Interviewer: Which surface of the target does this binder cover?

Designer: A mostly helical face of a HEPN domain-containing protein, where leucines and aromatic rings lie among charged side chains and neighbouring loops. The binder is an 88-residue miniprotein. Every structure and binding effect discussed here comes from computation, with none measured.

Interviewer: The target sequence is: MRKDKRSEAKSWFTQAHAEFNDALDLEKRCRFYLSLFLYQQAAEKALKAFLFSRGEEELFTHSVKELIDIALSYDKAFEGIKSAKDLDRYYIPTRYPNGLAGNVPSEFFDKPEECEAAQALAKSVIELVERKIR

The starting binder, our first parent sequence, is: SKKERLKKIAKMMEKVAIEFKNADEEERDKLLDKFERLLIEYHAVLTDDDDDDDLDDDLDDFDFDDFSEFLSFFFAILREAAERTARQ

Co-folded model of the target and the binder:
């Protein structure tokens, strides 16, 4: 039944919005490493919310770029937020090493400018998804 | 092993999250500092090529933890605890 997918999409979007607010709070506390990570998480979850609302069932990727690529197959408006793929820099991999990648987290410690840019990217994703999952 | 070190750090971070539930505001700030240091160590171990052991085939059967889900759980605990304190 599609009712479960609509409810799932709303749940994912609620989580995305909550984590965006957490990232804002951590940014104000100058905890930029955690804030950057949460901006990526918020965008990822918002994009998953959109894709679940469109009937996707299994979204195992954590890549904002991959999720945007899928979203574009449903709605061309996502072309305007493709730069949000840059948030993937802040994703901490969850797979143990078969193919390692990712930046060392200490490189992001004192970068308030980078955090401001990440905030804007995540906000643009959340705002677009909010408009699209009505 | 690398897997064992990562698993150990993740368990320590989980313990911090549990302690956070009952901590007062001052202790929560200290626990957040500890959590951040553990997360930095986790990522450093994850990306360290020099210390990449090839042992523990026994651990290959373990599901890879969805680390992002674990962190979402931790931040939900932080959020709930902060809201509880603000109502005091």
């Amino acid at each position: 039944m599609r009712k479960d997918k609509r409810s799932e999409a709303k749940s994912w979007f609620t989580q995305a919005h909550a984590e965006f607010n957490d990232a804002l709070d951590l940014e104000k506390r100058c905890r930029f490493y955690l804030s950057l990570f949460l901006y990526q998480q918020a965008a990822e979850k918002a994009l998953k919310a959109f894709l679940f609302s469109r009937g996707e069932e299994e979204l195992f990727t954590h890549s904002v770029k991959e999720l945007i690529d899928i979203a574009l197959s449903y709605d061309k408006a996502f072309e305007g937020i493709k730069s949000a793929k840059d948030l993937d820099r802040y994703y901490i991999p969850t797979r143990y090493p078969n193919g390692l990648a990712g930046n060392v987290p200490s490189e992001f410690f004192d970068k308030p400018e980078e955090c401001e840019a990440a905030q804007a990217l995540a906000k643009s994703v959340i705002e677009l998804v909010e408009r699209k999952i009505r | 092993s690398k897997k064992e070190r990562l698993k150990k750090i993740a368990k320590m971070m989980e313990k911090v999250a549990i302690e956070f539930k009952n901590a007062d505001e001052e202790e929560r700030d200290k626990l957040l500092d500890k959590f951040e240091r553990l997360l930095i160590e986790y990522h450093a171990v994850l990306t360290d090529d020099d210390d990449d052991d090839d042992l523990d085939d026994d651990l290959d059967d373990f599901d890879f933890d969805d680390f992002s889900e674990f962190l979402s759980f931790f931040f939900a605990i932080l959020r709930e605890a902060a809201e509880r304190t603000a109502r005091q």

What does S68D do to the binder?

Designer: The modelled interface is about as good as before. S68, on helix 4, only grazes the target, whereas aspartate hydrogen-bonds to target H62. But the binder shifts and loses packing against target L26, T94 and F109, which may cancel the gain. The parent sequence stays.

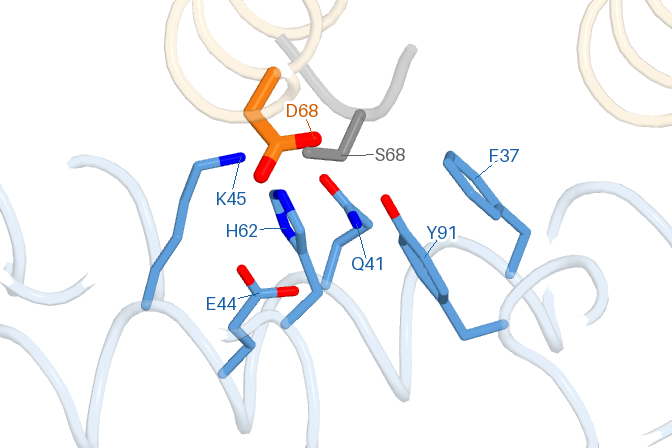
S68D near target H62 and Y91, with the old side chain gray, the new one orange and target residues blue. These views use one predicted model apiece and draw its polar contacts as dashes; the text counts only contacts that most of the models share.

Interviewer: What about E36K, on helix 2?

Designer: This mutant is expected to be a weaker binder. E36 forms a salt bridge with target R31 and rests against target L34. With lysine, no reliable binding arrangement emerges, plausibly because a positive charge now faces the arginine.

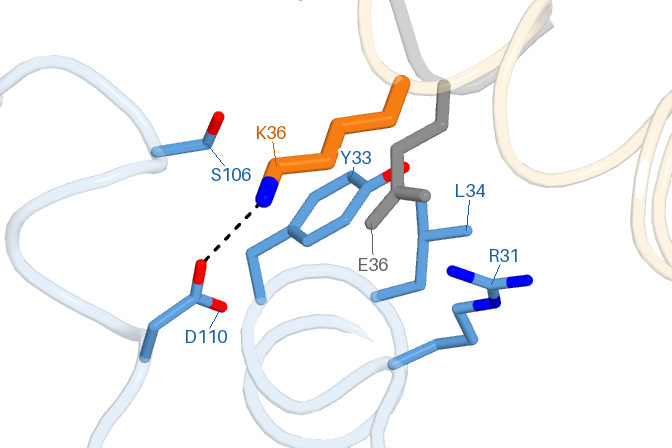
E36K beside target R31, Y33 and L34.

Interviewer: And D33R, E36D and R79L together?

Designer: The modelled interface deteriorates, and the binder's placement becomes uncertain. In the parent sequence, D33 and E36 pair with target R31, and R79 with target D22. The substitutions reverse one charge, shorten another's reach and remove the last, so any of them could be responsible.

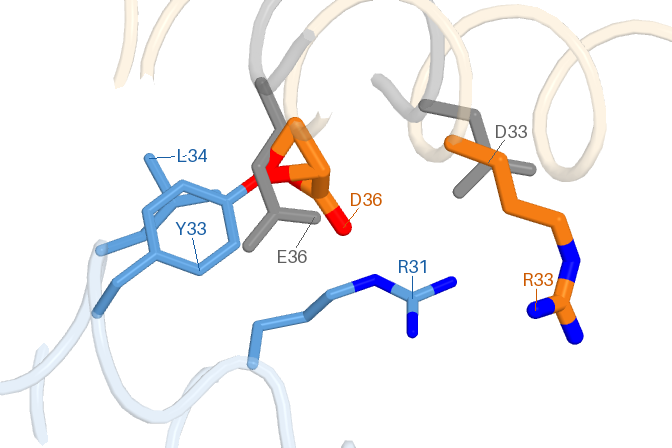
E36D and D33R with target R31, Y33 and L34.

Interviewer: How does E36A fare?

Designer: Weaker binding is expected, again without a dependable pose. Alanine cannot pair with target R31 and offers little to target L34. This suggests that glutamate itself contributes, and that repulsion is not the whole story for lysine.

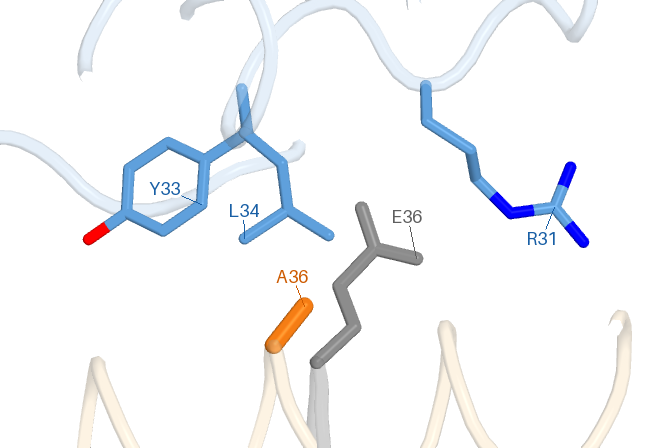
E36A near target R31, Y33 and L34.

Interviewer: What happens with K7Y, on helix 1?

Designer: Predicted binding hardly changes. Neither lysine nor tyrosine keeps a contact with the target. Binder I40 loses its packing against target F109, at little apparent cost.

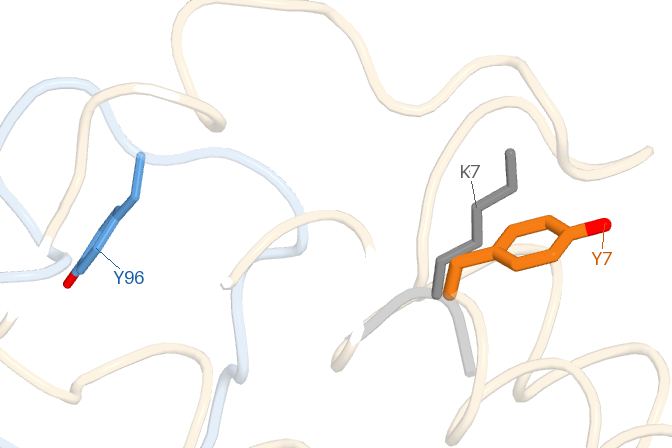
K7Y shown with target Y96.

Interviewer: And K7V?

Designer: The modelled interface holds level. Valine has no lasting target contact either, so this position appears to lie outside the binding surface. The parent sequence keeps lysine.

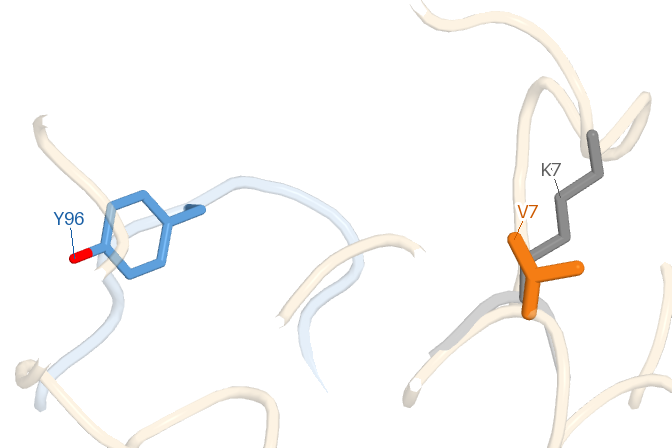
K7V shown with target Y96.

Interviewer: Back on helix 2, what does L39I do?

Designer: It leaves expected binding much the same. Leucine lies against target Y33 and I92, while isoleucine, which branches nearer the backbone, keeps only Y33. Binder F67 also parts from target T94. These losses seem tolerable, but the substitution is not carried forward.

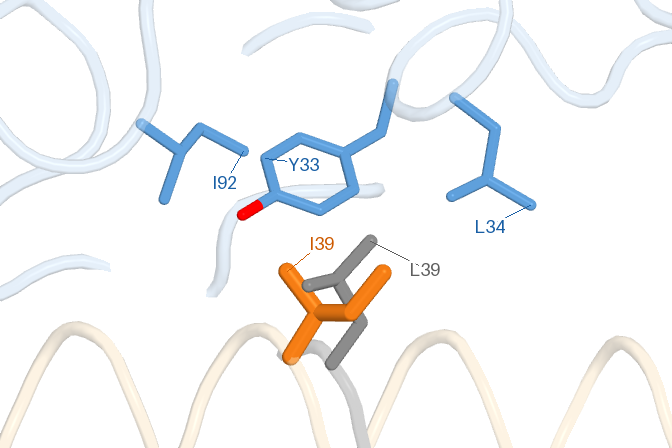
L39I among target Y33, L34 and I92.

Interviewer: How about F75Y, on helix 4?

Designer: The modelled interface deteriorates. F75 nestles against target L26 and L38, and the tyrosine mutant cannot be placed with confidence. A likely reason is the cost of burying a hydroxyl among leucine side chains, which offer it no hydrogen bond.

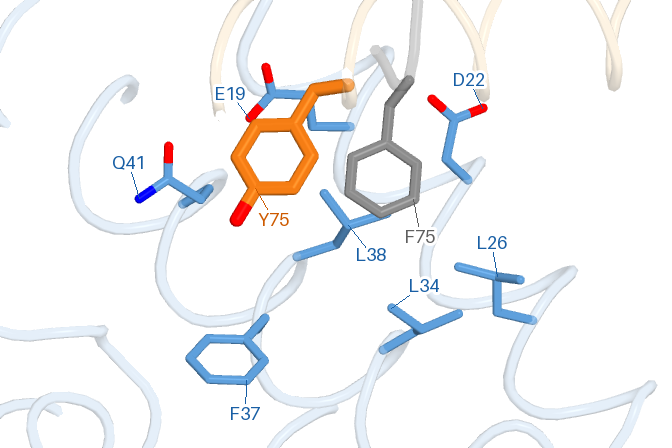
F75Y with target L26, L34, F37 and L38.

Interviewer: And F64W?

Designer: There is no appreciable change in predicted binding, so F64 stays. Phenylalanine merely brushes target T94, while the larger tryptophan packs against target I92 and T94. Binder F67 loses its own contact with that threonine, so one ring may simply be standing in for another.

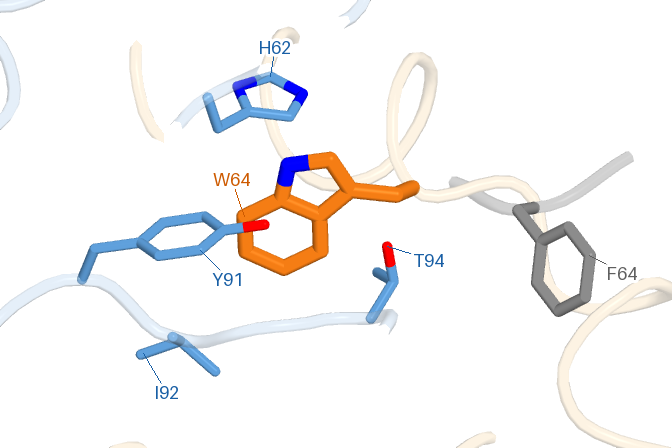
F64W near target I92 and T94, with the old binder laid onto the new pose.

Interviewer: What comes of combining L39F, H43M and F74L?

Designer: The modelled interface improves, and this mutant becomes the parent sequence. Position 39 keeps target Y33 and trades target I92 for L34 and F37, a hydrophobic patch that should suit a broad ring. H43 lies against target I92, N103, V104 and P105, whereas the flexible methionine reaches target F37 and P93. Position 74 has no persistent target contact in either form.

The binder also shifts. D33 and E36 gain packing against target R31, D65 hydrogen-bonds to target H62, and F67 leaves target T94. No single substitution can take the credit.

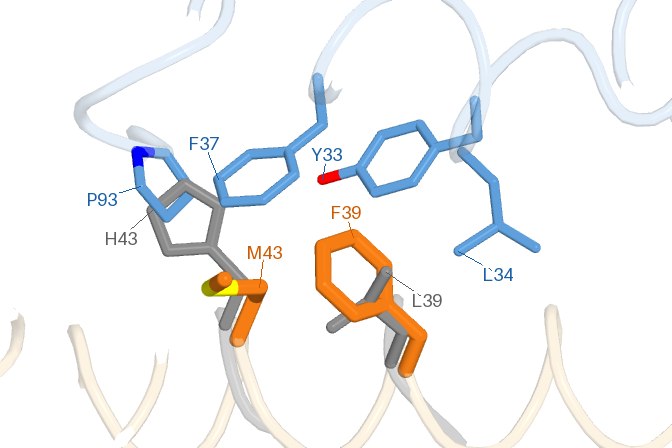
H43M and L39F with target Y33, L34, F37 and P93, the old binder laid onto the new pose.

Interviewer: What does E36M do in this parent sequence?

Designer: A far weaker binder is expected. E36 now packs against target R31 and L34, forms a salt bridge with that arginine and hydrogen-bonds to the backbone of target Y33. Methionine yields no trustworthy pose. It has comparable length but no carboxylate, which suggests that the polar bonds are what matter.

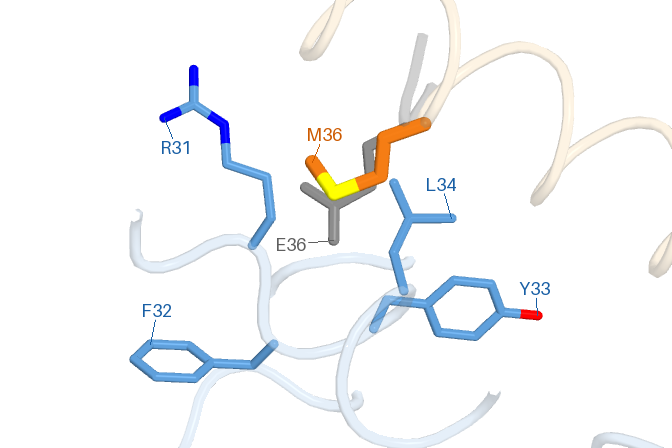
E36M beside target R31, F32, Y33 and L34.

Interviewer: And S68D, on this background?

Designer: Here the modelled interface improves, and D68 joins the parent sequence. Serine's hydrogen bond to target Q41 gives way to bonds with target H62 and Y91, and binder F75 gains contact with target L34. That apparently outweighs the nearby negative charge of target E44. The same substitution is neutral in the starting binder, so its value may depend on the shifted pose.

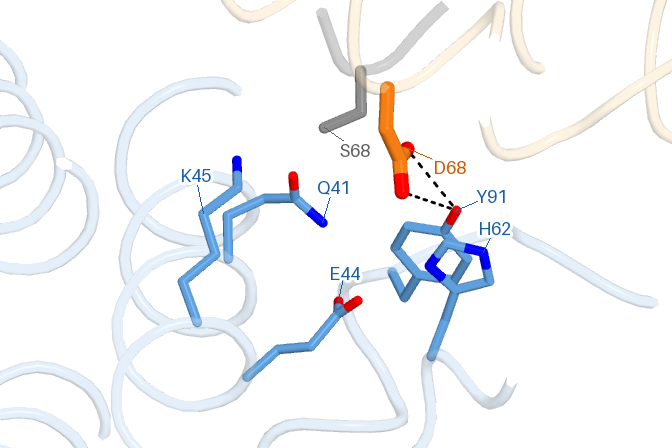
S68D among target Q41, E44, H62 and Y91.

Interviewer: What about E36M, D50E and D68E together?

Designer: The modelled interface deteriorates sharply, leaving no credible placement. E36M removes the carboxylate that holds target R31 and the backbone of target Y33. D68E lengthens the partner of target H62 and Y91, while D50, in a loop, has no regular partner. Given its effect alone, E36M could be enough to explain this.

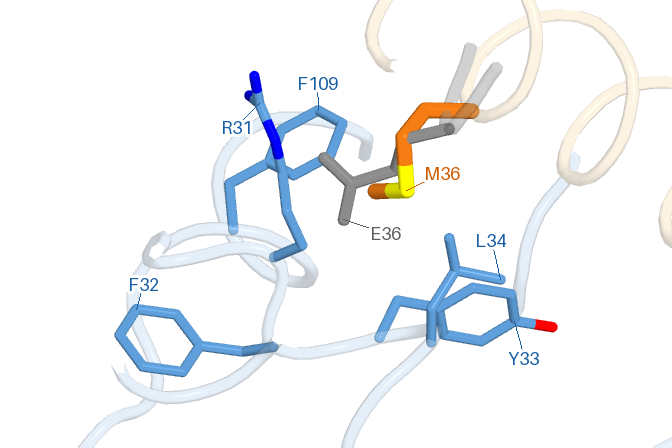
E36M with target R31, Y33, L34 and F109.

Interviewer: How does T47E fare?

Designer: This mutant is expected to bind more weakly. T47, on helix 2, sits against target P93, while glutamate only skims target I92, R95, G102 and N103. It seems to give up a small packing contact without finding a firm partner for its charge.

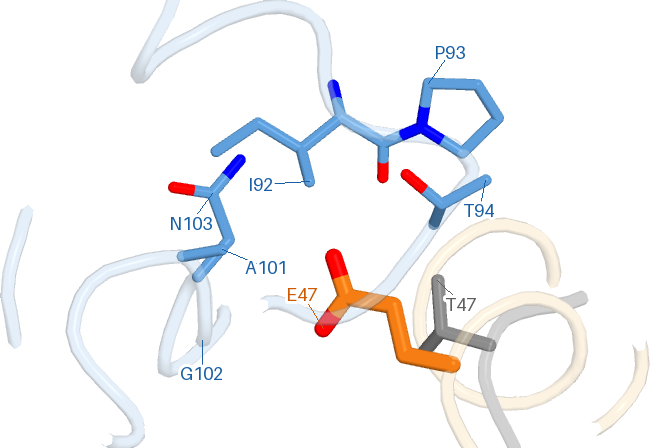
T47E near target I92, P93, G102 and N103.

Interviewer: And D29E with D68E and R79A?

Designer: Overall, the modelled interface deteriorates. E29 keeps the salt bridge to target R31 and adds one to target R29, along with a backbone hydrogen bond. However, E68 swaps target Y91 for Q41, still bonded to target H62 and close to target E44. A79 loses the salt bridge to target D22, and binder D33 loses packing against target R31. The losses presumably dominate, though their shares cannot be separated.

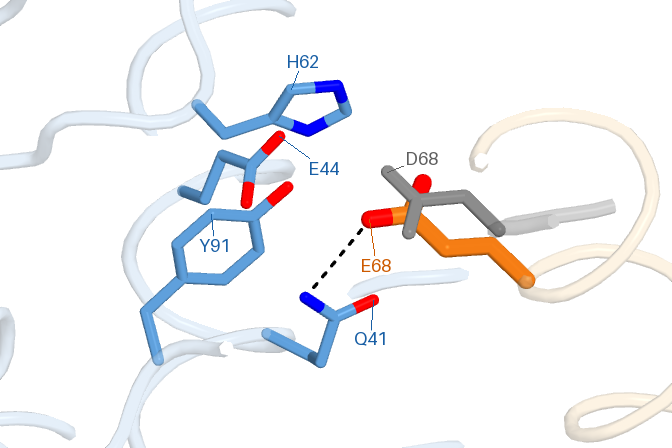
D68E among target Q41, E44, H62 and Y91.

Interviewer: What does D50M do?

Designer: Expected binding is essentially unchanged, and D50 is retained. Neither side chain engages the target consistently. Binder M43 and L46 pick up contacts with target I92, but those bring no evident benefit.

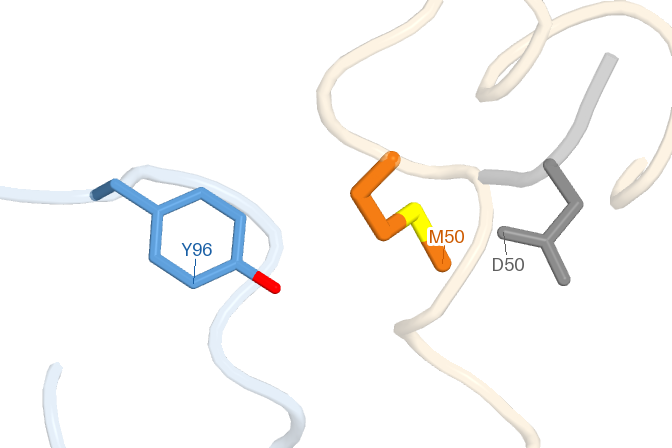
D50M and target Y96, with the old binder laid onto the new pose.

Interviewer: How about R28Y, on helix 2?

Designer: A much stronger binder is expected, and this becomes the parent sequence. Binder R28 has no stable target contact, whereas tyrosine lies against target R29, and binder D29 gains a salt bridge to that same arginine. Aromatic rings pair well with arginine, and removing a positive charge nearby may also help the target's side chain settle there.

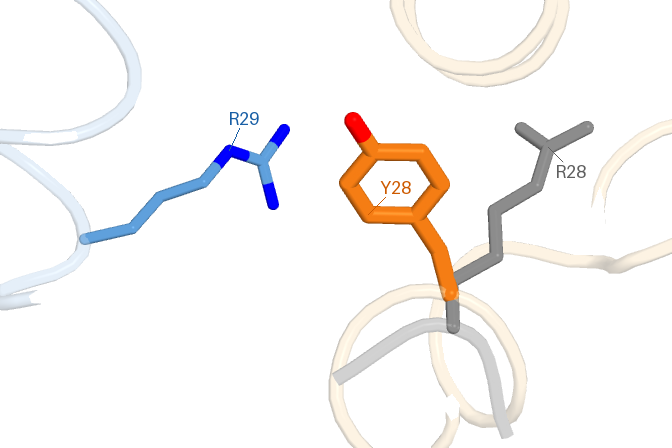
R28Y beside target R29.

Interviewer: What does T47E do with Y28 present?

Designer: The modelled interface is about equal, so threonine stays. T47 now only just reaches target I92, so there may be less to lose than before. Glutamate packs against target I92 and P105, but binder F64 loses its packing with that isoleucine, as does binder D68 with target Y91.

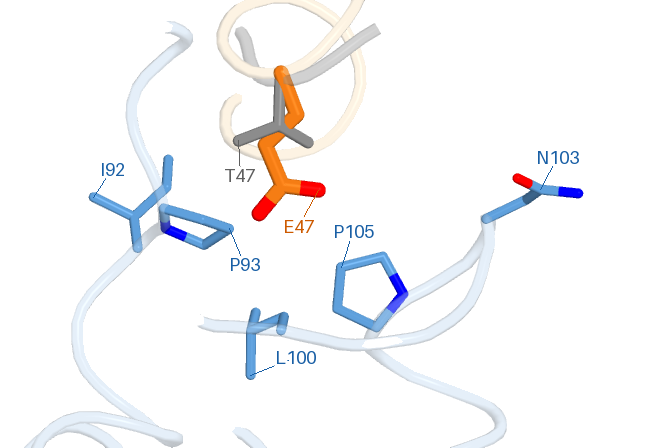
T47E near target I92, P93 and P105.

Interviewer: And Y28W, L59Q and R79V together?

Designer: They make the modelled interface deteriorate greatly. Tryptophan scarcely meets target R29, tyrosine's partner, and binder D29 switches its salt bridge to target R31. Valine touches target D22 and D25 but cannot replace arginine's charge pairing. Position 59, on helix 3, has no sustained target contact either way. The pose shifts, separating binder L32 from target L26 and binder M43 from target Y33. Positions 28 and 79 are the likelier causes, though an effect of L59Q on the fold cannot be excluded.

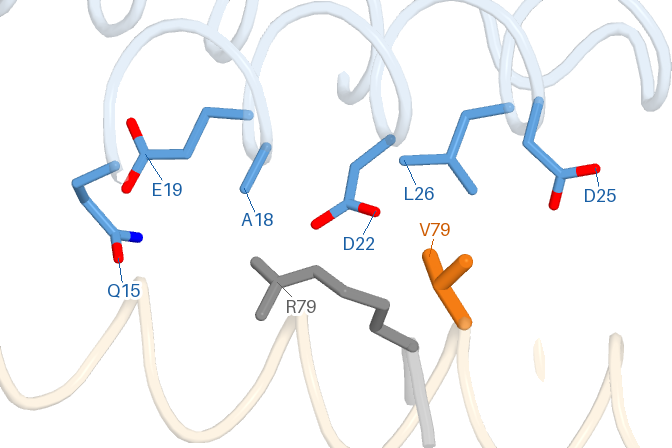
R79V with target A18, E19, D22 and D25.

Interviewer: Which design comes out best overall?

Designer: The one carrying R28Y, L39F, H43M, S68D and F74L. It is expected to be a far stronger binder than the starting design, and its interface is predicted with confidence.

Its sequence is: SKKERLKKIAKMMEKVAIEFKNADEEEYDKLLDKFERLFIEYMAVLTDDDDDDDLDDDLDDFDFDDFDEFLSFLFAILREAAERTARQ

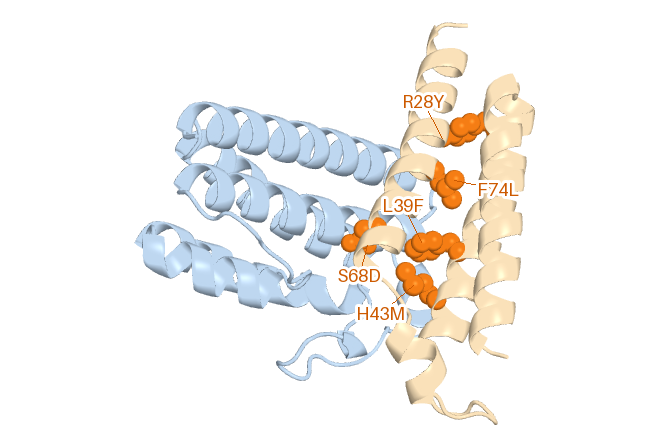
The whole final complex, with the target pale blue, the binder pale orange and side chains that differ from the start as orange spheres.

Interviewer: So what does this target want from a binder?

Designer: The predictions favor a hydrophobic centre with matched polar groups around it, supplied by helices 2 and 4. Binder F39, M43, L71 and F75 cover target Y33, L34, F37 and L38, although the evidence for F39 and M43 comes only from a combined mutant. Binder L46, F64 and F67 gather around target I92.

On helix 2, they favor tyrosine at 28 and an acid at 29 for target R29, with D33 and especially E36 for target R31. On helix 4, they favor aspartate at 68 for target H62 and Y91, once the pose allows it. Arginine at 79 suits target D22, though it is never replaced on its own.

They argue against replacing E36, adding a hydroxyl to F75 or disturbing several salt bridges at once. The single substitutions at binder positions 7 and 50, which have no lasting hold on the target, offer no predicted gain.